Client: What is the target?

Consultant: It is an AbiEi antitoxin C-terminal domain-containing protein from Synechococcales, or possibly one domain of it. The site combines a partly hydrophobic helical patch, neighbouring loops and strands, and an exposed strand edge.

Client: The target sequence is: MKHSAVTGSPACLPLIANHLYGPSYVSLDFALAWHGLIPEGVAEVTSVTPKPSRRLSNGLGRFTYHHLPLHYYTVGQELGQAADGLSFLIASPAKALCDRLVLSRQLAPLSRGAMRQWLLEDLRLDPDQLGLLNLAAIRACLATGYKRRQLGTLLT

The starting design, a 68-residue minibinder, is: MSELEEFLRKILKVLRKVQEILYRNLKEAKKEGDKEKAKEIYNAIYEFHDNIATPLLKAIGFDYSDEE

Co-folded model of the target and the binder:
Amino acid sequence: MKHSAVTGSPACLPLIANHLYGPSYVSLDFALAWHGLIPEGVAEVTSVTPKPSRRLSNGLGRFTYHHLPLHYYTVGQELGQAADGLSFLIASPAKALCDRLVLSRQLAPLSRGAMRQWLLEDLRLDPDQLGLLNLAAIRACLATGYKRRQLGTLLT
Amino acid sequence: MSELEEFLRKILKVLRKVQEILYRNLKEAKKEGDKEKAKEIYNAIYEFHDNIATPLLKAIGFDYSDEE
Repeated sequence: MKHSAVTGSPACLPLIANHLYGPSYVSLDFALAWHGLIPEGVAEVTSVTPKPSRRLSNGLGRFTYHHLPLHYYTVGQELGQAADGLSFLIASPAKALCDRLVLSRQLAPLSRGAMRQWLLEDLRLDPDQLGLLNLAAIRACLATGYKRRQLGTLLT
Repeated sequence: MSELEEFLRKILKVLRKVQEILYRNLKEAKKEGDKEKAKEIYNAIYEFHDNIATPLLKAIGFDYSDEE
């Protein structure tokens, strides 16, 4: 089993994302995969930012940055630890899910049933990981007021 | 590993350290309720990215293109 993160900086991609266009932190599908909430690997490094959205690429990969209002953006980021000991900014598991919901193409609030279907079928969240999410972190996102009705269904 | 790749890793370690210091100071300012200090640190974070981190990555060969 290969544990070395020495070659080509795959462990560095999230840290590069933090600095290629910032302030920003990794969130959305890349962060969900990083935290183990979805089973698929995610090649694109997805981030959120208070600056305008951008899609960038270079020889190392693809990097996307999705705009969020500053007052909501500042909630829920933490430090992630790559295999080589380098740290980077990333959304907590709960924040990554909240970000994914508020940035989804579905603009209207989902019903409880539609929300459950979206989480389990569209996002394919691991149900065991879903039960472990920090509800206080979700409530902190709600307290910002941004997309409150969409986020409120996560608590029901 | 080329000398450029080794230099990139050294640069990333420095950028990471600066970022950690700025965010640690921000966290402490928020904990103390010092809104003016928190604002100053946020402005420093923006400046760090705009004037130091992003230009440095571009200067050492990290070209990127917008996808449209």

How do they meet?

Consultant: The binder's two helices flank target His19, the first reaching Ser87 and Leu89, the second Pro23. Its tail runs alongside the target strand from Arg54 to Ser57. Every structure and binding outcome here is a computed prediction, with nothing measured. Each round makes replacements in the binder and is compared with the baseline, the best design so far.

Client: What do E20K, Y42S and S65N do?

Consultant: They are predicted to be tolerated, leaving the baseline unchanged. Binder position 20 gives up its hydrogen bond to target Ser87, and Ser42 no longer reaches target Leu70 and Thr74. The binder's Asn65 still bonds to target Ser57, backbone to backbone, which requires no particular side chain.

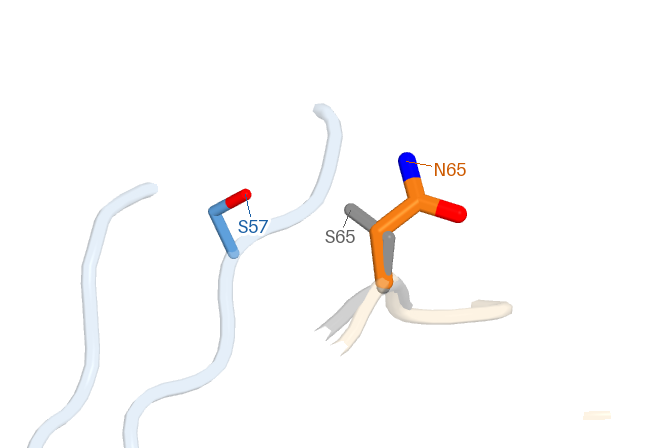
S65N beside target Ser57, with the old side chain gray, the new one orange and target residues blue. Throughout, dashed lines are the polar contacts of just the one model drawn; the text goes by what most predictions agree on, which may be fewer bonds.

Client: What about Y42F, D63Q and Y64F?

Consultant: Predicted binding stays about level. Binder Phe42 and Phe64 retain contact with target Leu70 and Leu20 respectively, suggesting that neither tyrosine hydroxyl is essential. The binder's Gln63, like the aspartate, only grazes the target.

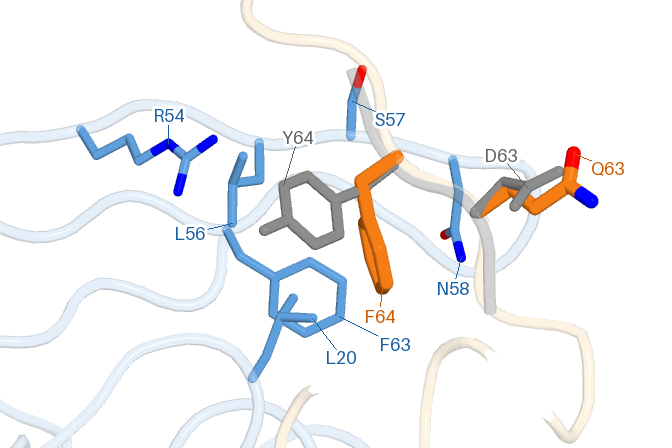
Y64F and D63Q with target Leu20, Arg54, Leu56, Ser57, Asn58 and Phe63.

Client: And Y46F alone?

Consultant: This is predicted to be tolerated, without gain. The ring, on the binder's second helix, still rests against target Pro23 and Lys51 and adds Pro50, so its hydroxyl seems dispensable.

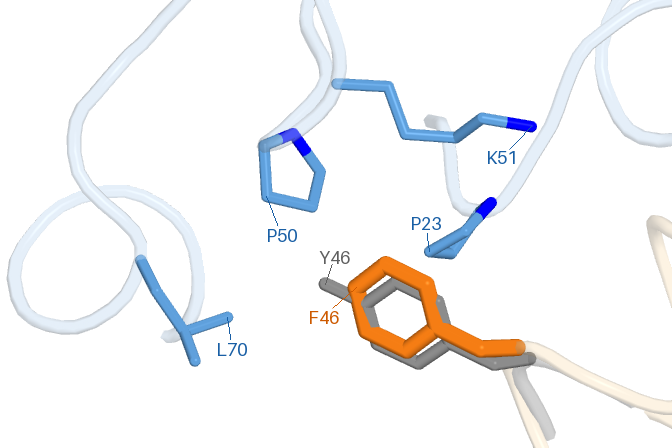
Y46F with target Pro23, Pro50, Lys51 and Leu70.

Client: How do Y46K, A53R and T54K fare?

Consultant: They are predicted to destabilize the complex, and the binder cannot be placed reliably. The original side chains lie against target Pro23, Lys51, His19 and Leu20. Long, positively charged substitutes may crowd that surface or repel its lysine, but no single culprit can be identified.

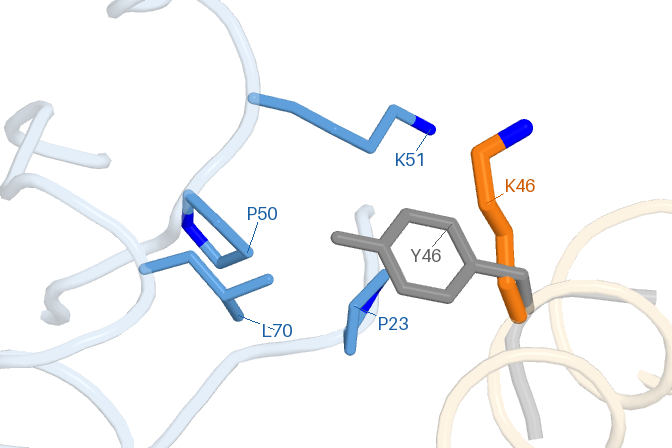
Y46K with target Pro23, Pro50, Lys51 and Leu70.

Client: What happens with R16S?

Consultant: It is predicted to be strongly advantageous and becomes the baseline. On the binder's first helix, arginine lies against target Leu15, Leu86 and Ser87. Serine keeps the Leu15 contact and hydrogen-bonds to Ser87, while binder Tyr23 gains a bond to the target's Gln77 backbone. A smaller residue probably lets the helix settle more comfortably.

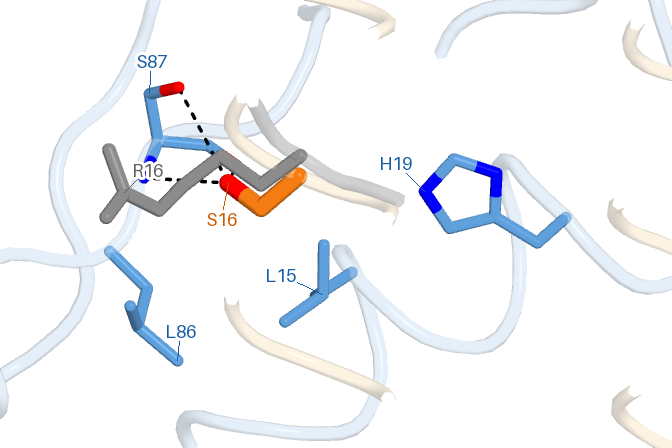
R16S with target Leu15, His19, Leu86 and Ser87.

Client: What follows from L15Y, Q19F and Y64T?

Consultant: The set is predicted to be severely damaging. Binder Tyr15 and Phe19 still touch target His19, but phenylalanine cannot reproduce glutamine's hydrogen bond to target Asn18. In the tail, Thr64 abandons target Leu20 and Leu56. Central crowding and lost hydrophobic cover could both contribute.

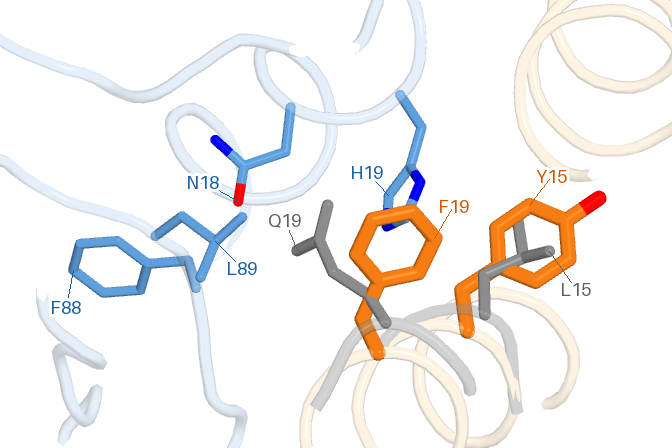
Q19F and L15Y with target Asn18, His19, Phe88 and Leu89.

Client: How about L12R, Y46L and A53Y?

Consultant: These are predicted to destabilize the complex greatly, leaving no trustworthy arrangement to inspect. In the baseline, binder Leu12 brushes target Leu15, Tyr46 meets target Pro23, and Ala53 sits against target His19. A buried charge at 12 or a bulky ring at 53 could be responsible.

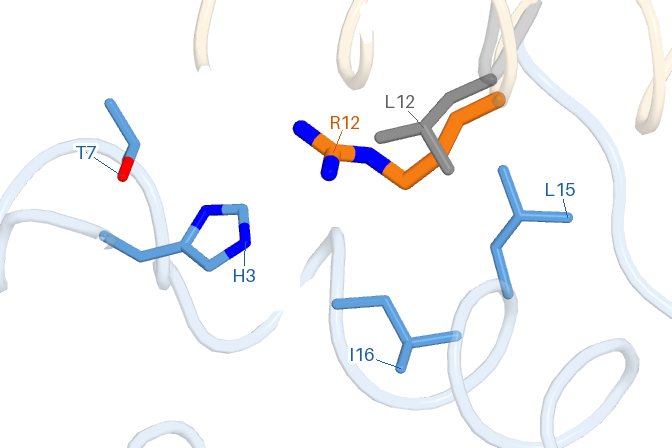
L12R with target His3, Thr7, Leu15 and Ile16.

Client: What comes of K27W, E32D and E67L?

Consultant: Together they are predicted to stabilize the complex, and all enter the baseline. Binder Lys27 has no lasting contact, whereas tryptophan spreads over target Gln77, Glu78, Leu79 and Leu89 and hydrogen-bonds to Gln77. The binder's Leu67 preserves the backbone bond to target Arg55 and adds packing against Arg55 and Arg62; Asp32 stays off the interface. The added surface coverage plausibly explains the gain.

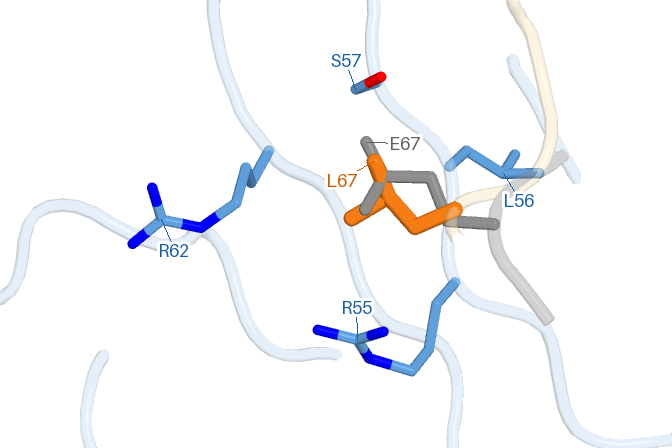
E67L with target Arg55, Leu56, Ser57 and Arg62.

Client: And I45V, A53V and S65T?

Consultant: They are predicted to be neutral. Binder Val45 meets target Pro23, which isoleucine only skims, and Val53 still fits against target His19, so modest extra bulk seems acceptable there. Thr65 maintains the tail's backbone pairing.

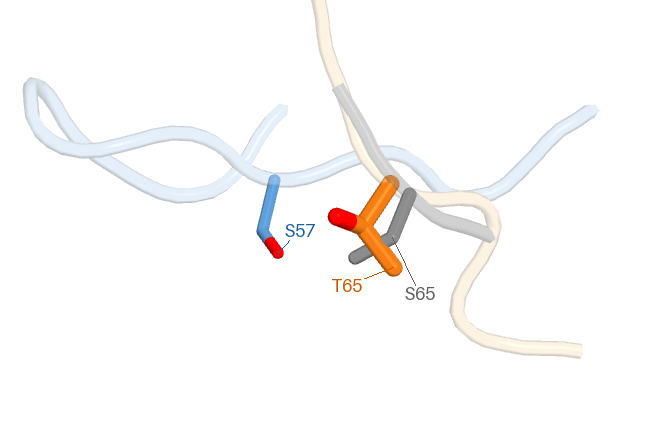
S65T beside target Ser57.

Client: What is the effect of E20M, R24N and S65L?

Consultant: Little changes in predicted binding. Binder Met20 stays against target Leu79 but forfeits the hydrogen bond to Ser87, and the shorter Asn24 mostly withdraws from that leucine. Binder Leu65 keeps the backbone bond to target Ser57. The lost contacts appear expendable.

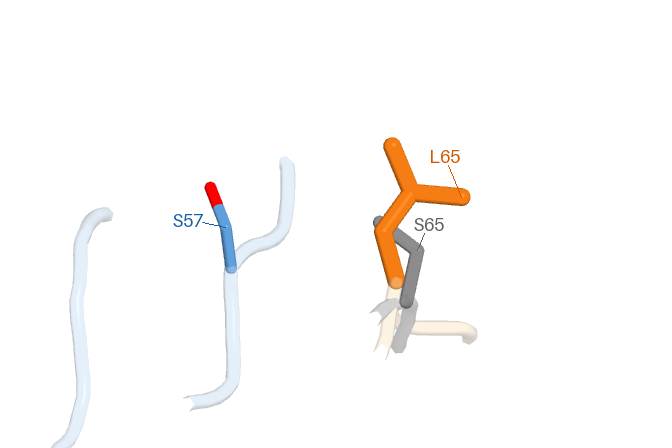
S65L beside target Ser57.

Client: Where do S16A, Q19N and Y46I lead?

Consultant: They are predicted to be advantageous and are carried forward. Binder Ala16 retains target Leu15, Asn19 retains target His19, and Ile46 retains target Pro23, yet the hydrogen bonds from position 16 to target Ser87 and from 19 to target Asn18 disappear. The contacts do not readily explain the gain, though smallness may matter more than hydrogen bonding at 16.

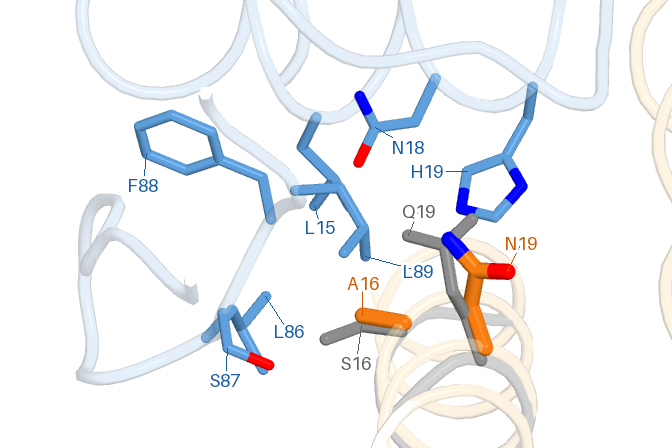
Q19N and S16A with target Leu15, Asn18, His19, Leu86, Ser87, Phe88 and Leu89.

Client: What about L15H, N19Q and S65L?

Consultant: This combination is predicted to be damaging. Binder Gln19 restores the hydrogen bond to target Asn18, and Leu65 preserves backbone pairing, but a polar histidine replaces the leucine against target His19. That may pack less well, although the longer glutamine could also be at fault.

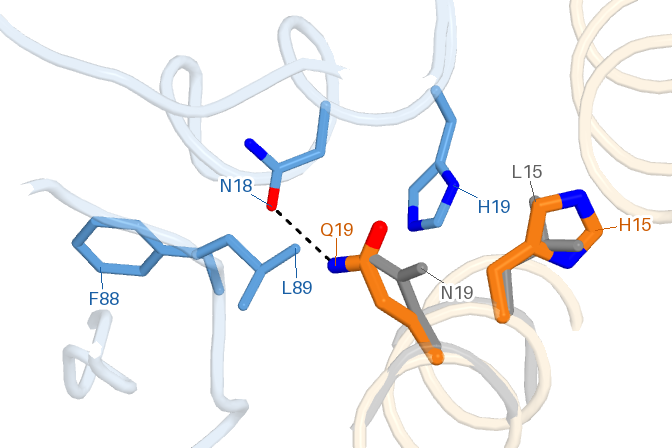
N19Q and L15H with target Asn18, His19, Phe88 and Leu89.

Client: How do K13R, I60V and F62L compare?

Consultant: They are predicted to be tolerated, and the baseline stands. Binder Arg13 lies against target Leu86 as lysine does, and position 60 remains out of contact. The binder's Leu62 keeps target Leu60 but lets go of His3, Thr7 and Ile16, suggesting that a smaller hydrophobic residue suffices.

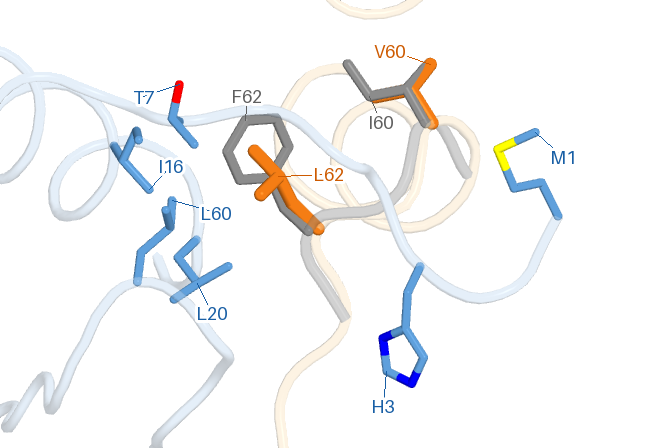
F62L and I60V with target Met1, His3, Thr7, Ile16, Leu20 and Leu60.

Client: And A16E, E20Q and I60M?

Consultant: The prediction is that they sharply destabilize the complex. Binder Glu16 gains hydrogen bonds to target Ser87, Gln20 keeps glutamate's contacts, and Met60 makes no lasting contact. However, binder Trp27 slips off target Glu78 and Leu79. A long, charged residue at 16 may displace the helix, consistent with the result for arginine.

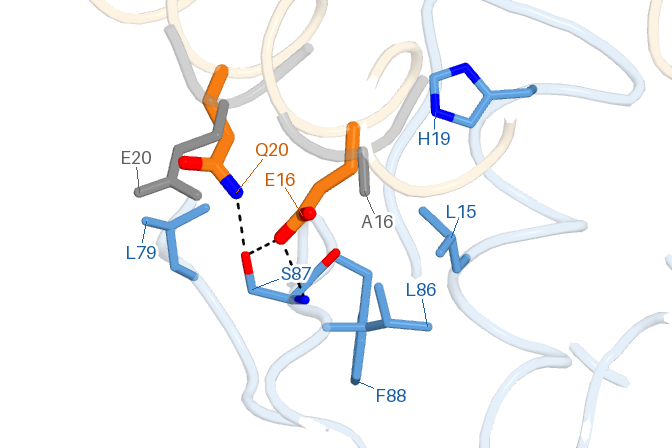
A16E and E20Q with target Leu15, His19, Leu79, Leu86, Ser87 and Phe88.

Client: What do Y42M, S65K and E68N bring?

Consultant: The trio is predicted to stabilize the complex, giving a new baseline. Binder Met42 covers target Pro23 and Leu70 as tyrosine does, and Lys65 keeps the backbone bond. At the binder's tip, Asn68 rests against target Arg55, which glutamate hardly reaches. Flexible packing or a closer tail may help, but the contributions cannot be separated.

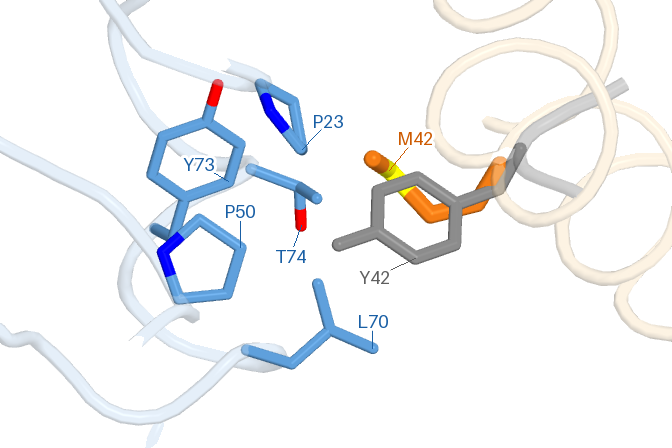
Y42M with target Pro23, Pro50, Leu70, Tyr73 and Thr74.

Client: What happens with K30R, T54I and F62L?

Consultant: No real shift in binding is predicted. Binder Arg30 touches target Thr74 without lysine's hydrogen bonds, Ile54 trades a bond to the target's His19 backbone for packing on Tyr21, and Leu62 again keeps only target Leu60. Those hydrogen bonds seem replaceable.

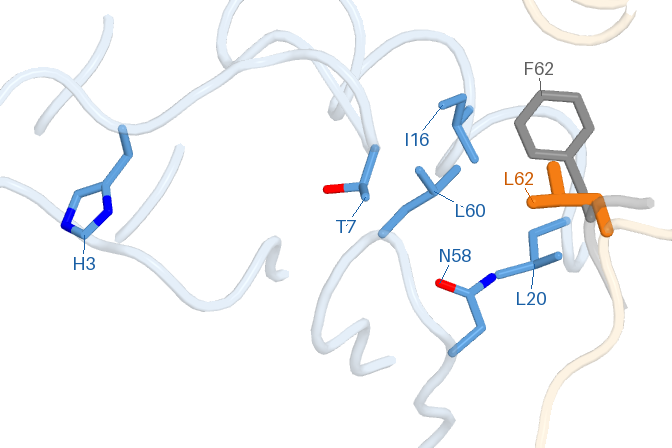
F62L with target His3, Thr7, Ile16, Leu20, Asn58 and Leu60.

Client: How about W27K, M42Y and N68E?

Consultant: These reversions are predicted to be damaging. Binder Lys27 vacates the target patch around Gln77 and Leu79, Tyr42 swaps target Pro23 for Pro50, and Glu68 loosens from target Arg55. Removing tryptophan causes the most visible loss, though it is not isolated here.

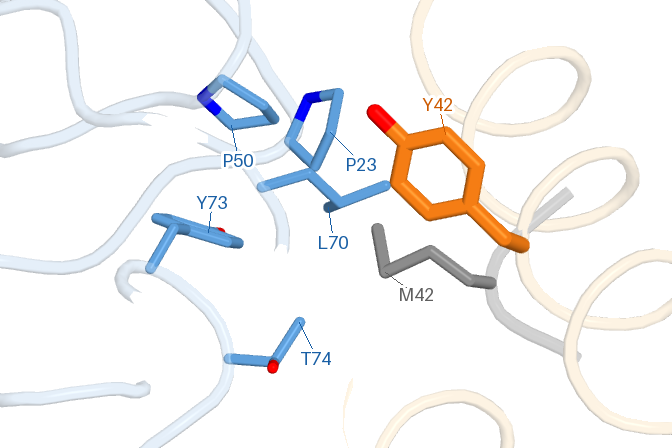
M42Y with target Pro23, Pro50, Leu70, Tyr73 and Thr74.

Client: What results from R9F, K30Y and D63Y?

Consultant: They are predicted to destabilize the complex. Binder Phe9 touches target Val6 and Leu86 but sacrifices the salt bridge to Asp84. Binder Tyr30 loses the hydrogen bonds to target Thr74, and Tyr63 the backbone bond to target Asn58. Aromatic packing apparently fails to repay these combined losses.

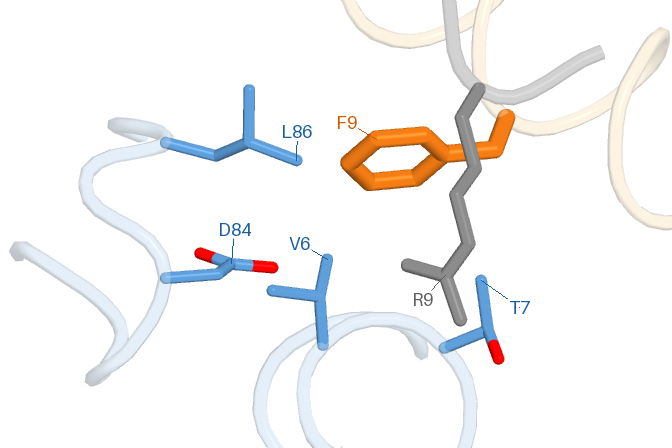
R9F with target Val6, Thr7, Asp84 and Leu86.

Client: And T54I by itself?

Consultant: It is predicted to be tolerated but is not carried forward. Binder threonine hydrogen-bonds to the target's His19 backbone, whereas isoleucine nestles against target Tyr21 and Gly22. Nonpolar contact seems to compensate for the missing bond.

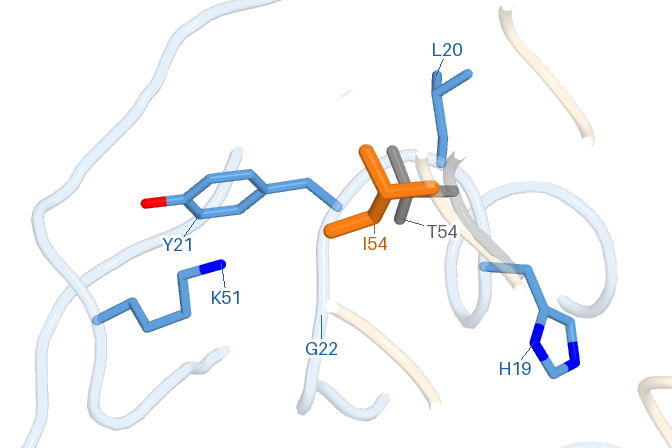
T54I with target His19, Leu20, Tyr21, Gly22 and Lys51.

Client: Which design is best overall?

Consultant: The baseline set by Y42M, S65K and E68N, which is predicted to bind far better than the start, with a confidently modelled interface. It also carries R16A, Q19N, K27W, E32D, Y46I and E67L.

Its sequence is: MSELEEFLRKILKVLAKVNEILYRNLWEAKKDGDKEKAKEIMNAIIEFHDNIATPLLKAIGFDYKDLN

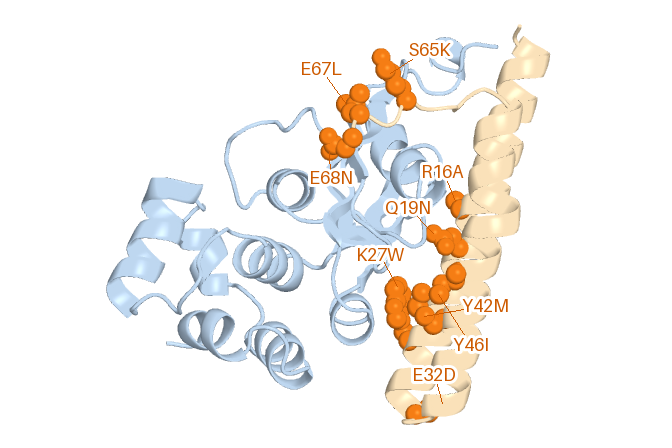
The whole final complex, with the target pale blue, the binder pale orange and side chains that differ from the start as orange spheres.

Client: So what does this target want from a binder?

Consultant: The predictions favor a small residue at binder position 16, beside target Leu15 and Ser87; that is the only improvement traced to a single replacement. Evidence from grouped replacements favors compact side chains around target His19, namely binder Leu15, Asn19 and alanine or valine at 53, with threonine or isoleucine at 54.

Farther out, they favor binder Trp27 across the target's Gln77 to Leu79 strand, hydrophobic residues at 42 and 46 against target Pro23, and binder Arg9 opposite target Asp84. The tail should pair with target Arg55 and Ser57 through its backbone, with varied side chains allowed at 65, a hydrophobic one at 62 and an aromatic one at 64.

They argue against long, charged residues at 16 and, less certainly, against bulky or positively charged additions around target His19. Extra hydrogen bonds do not reliably improve predicted binding, and fit appears to matter more.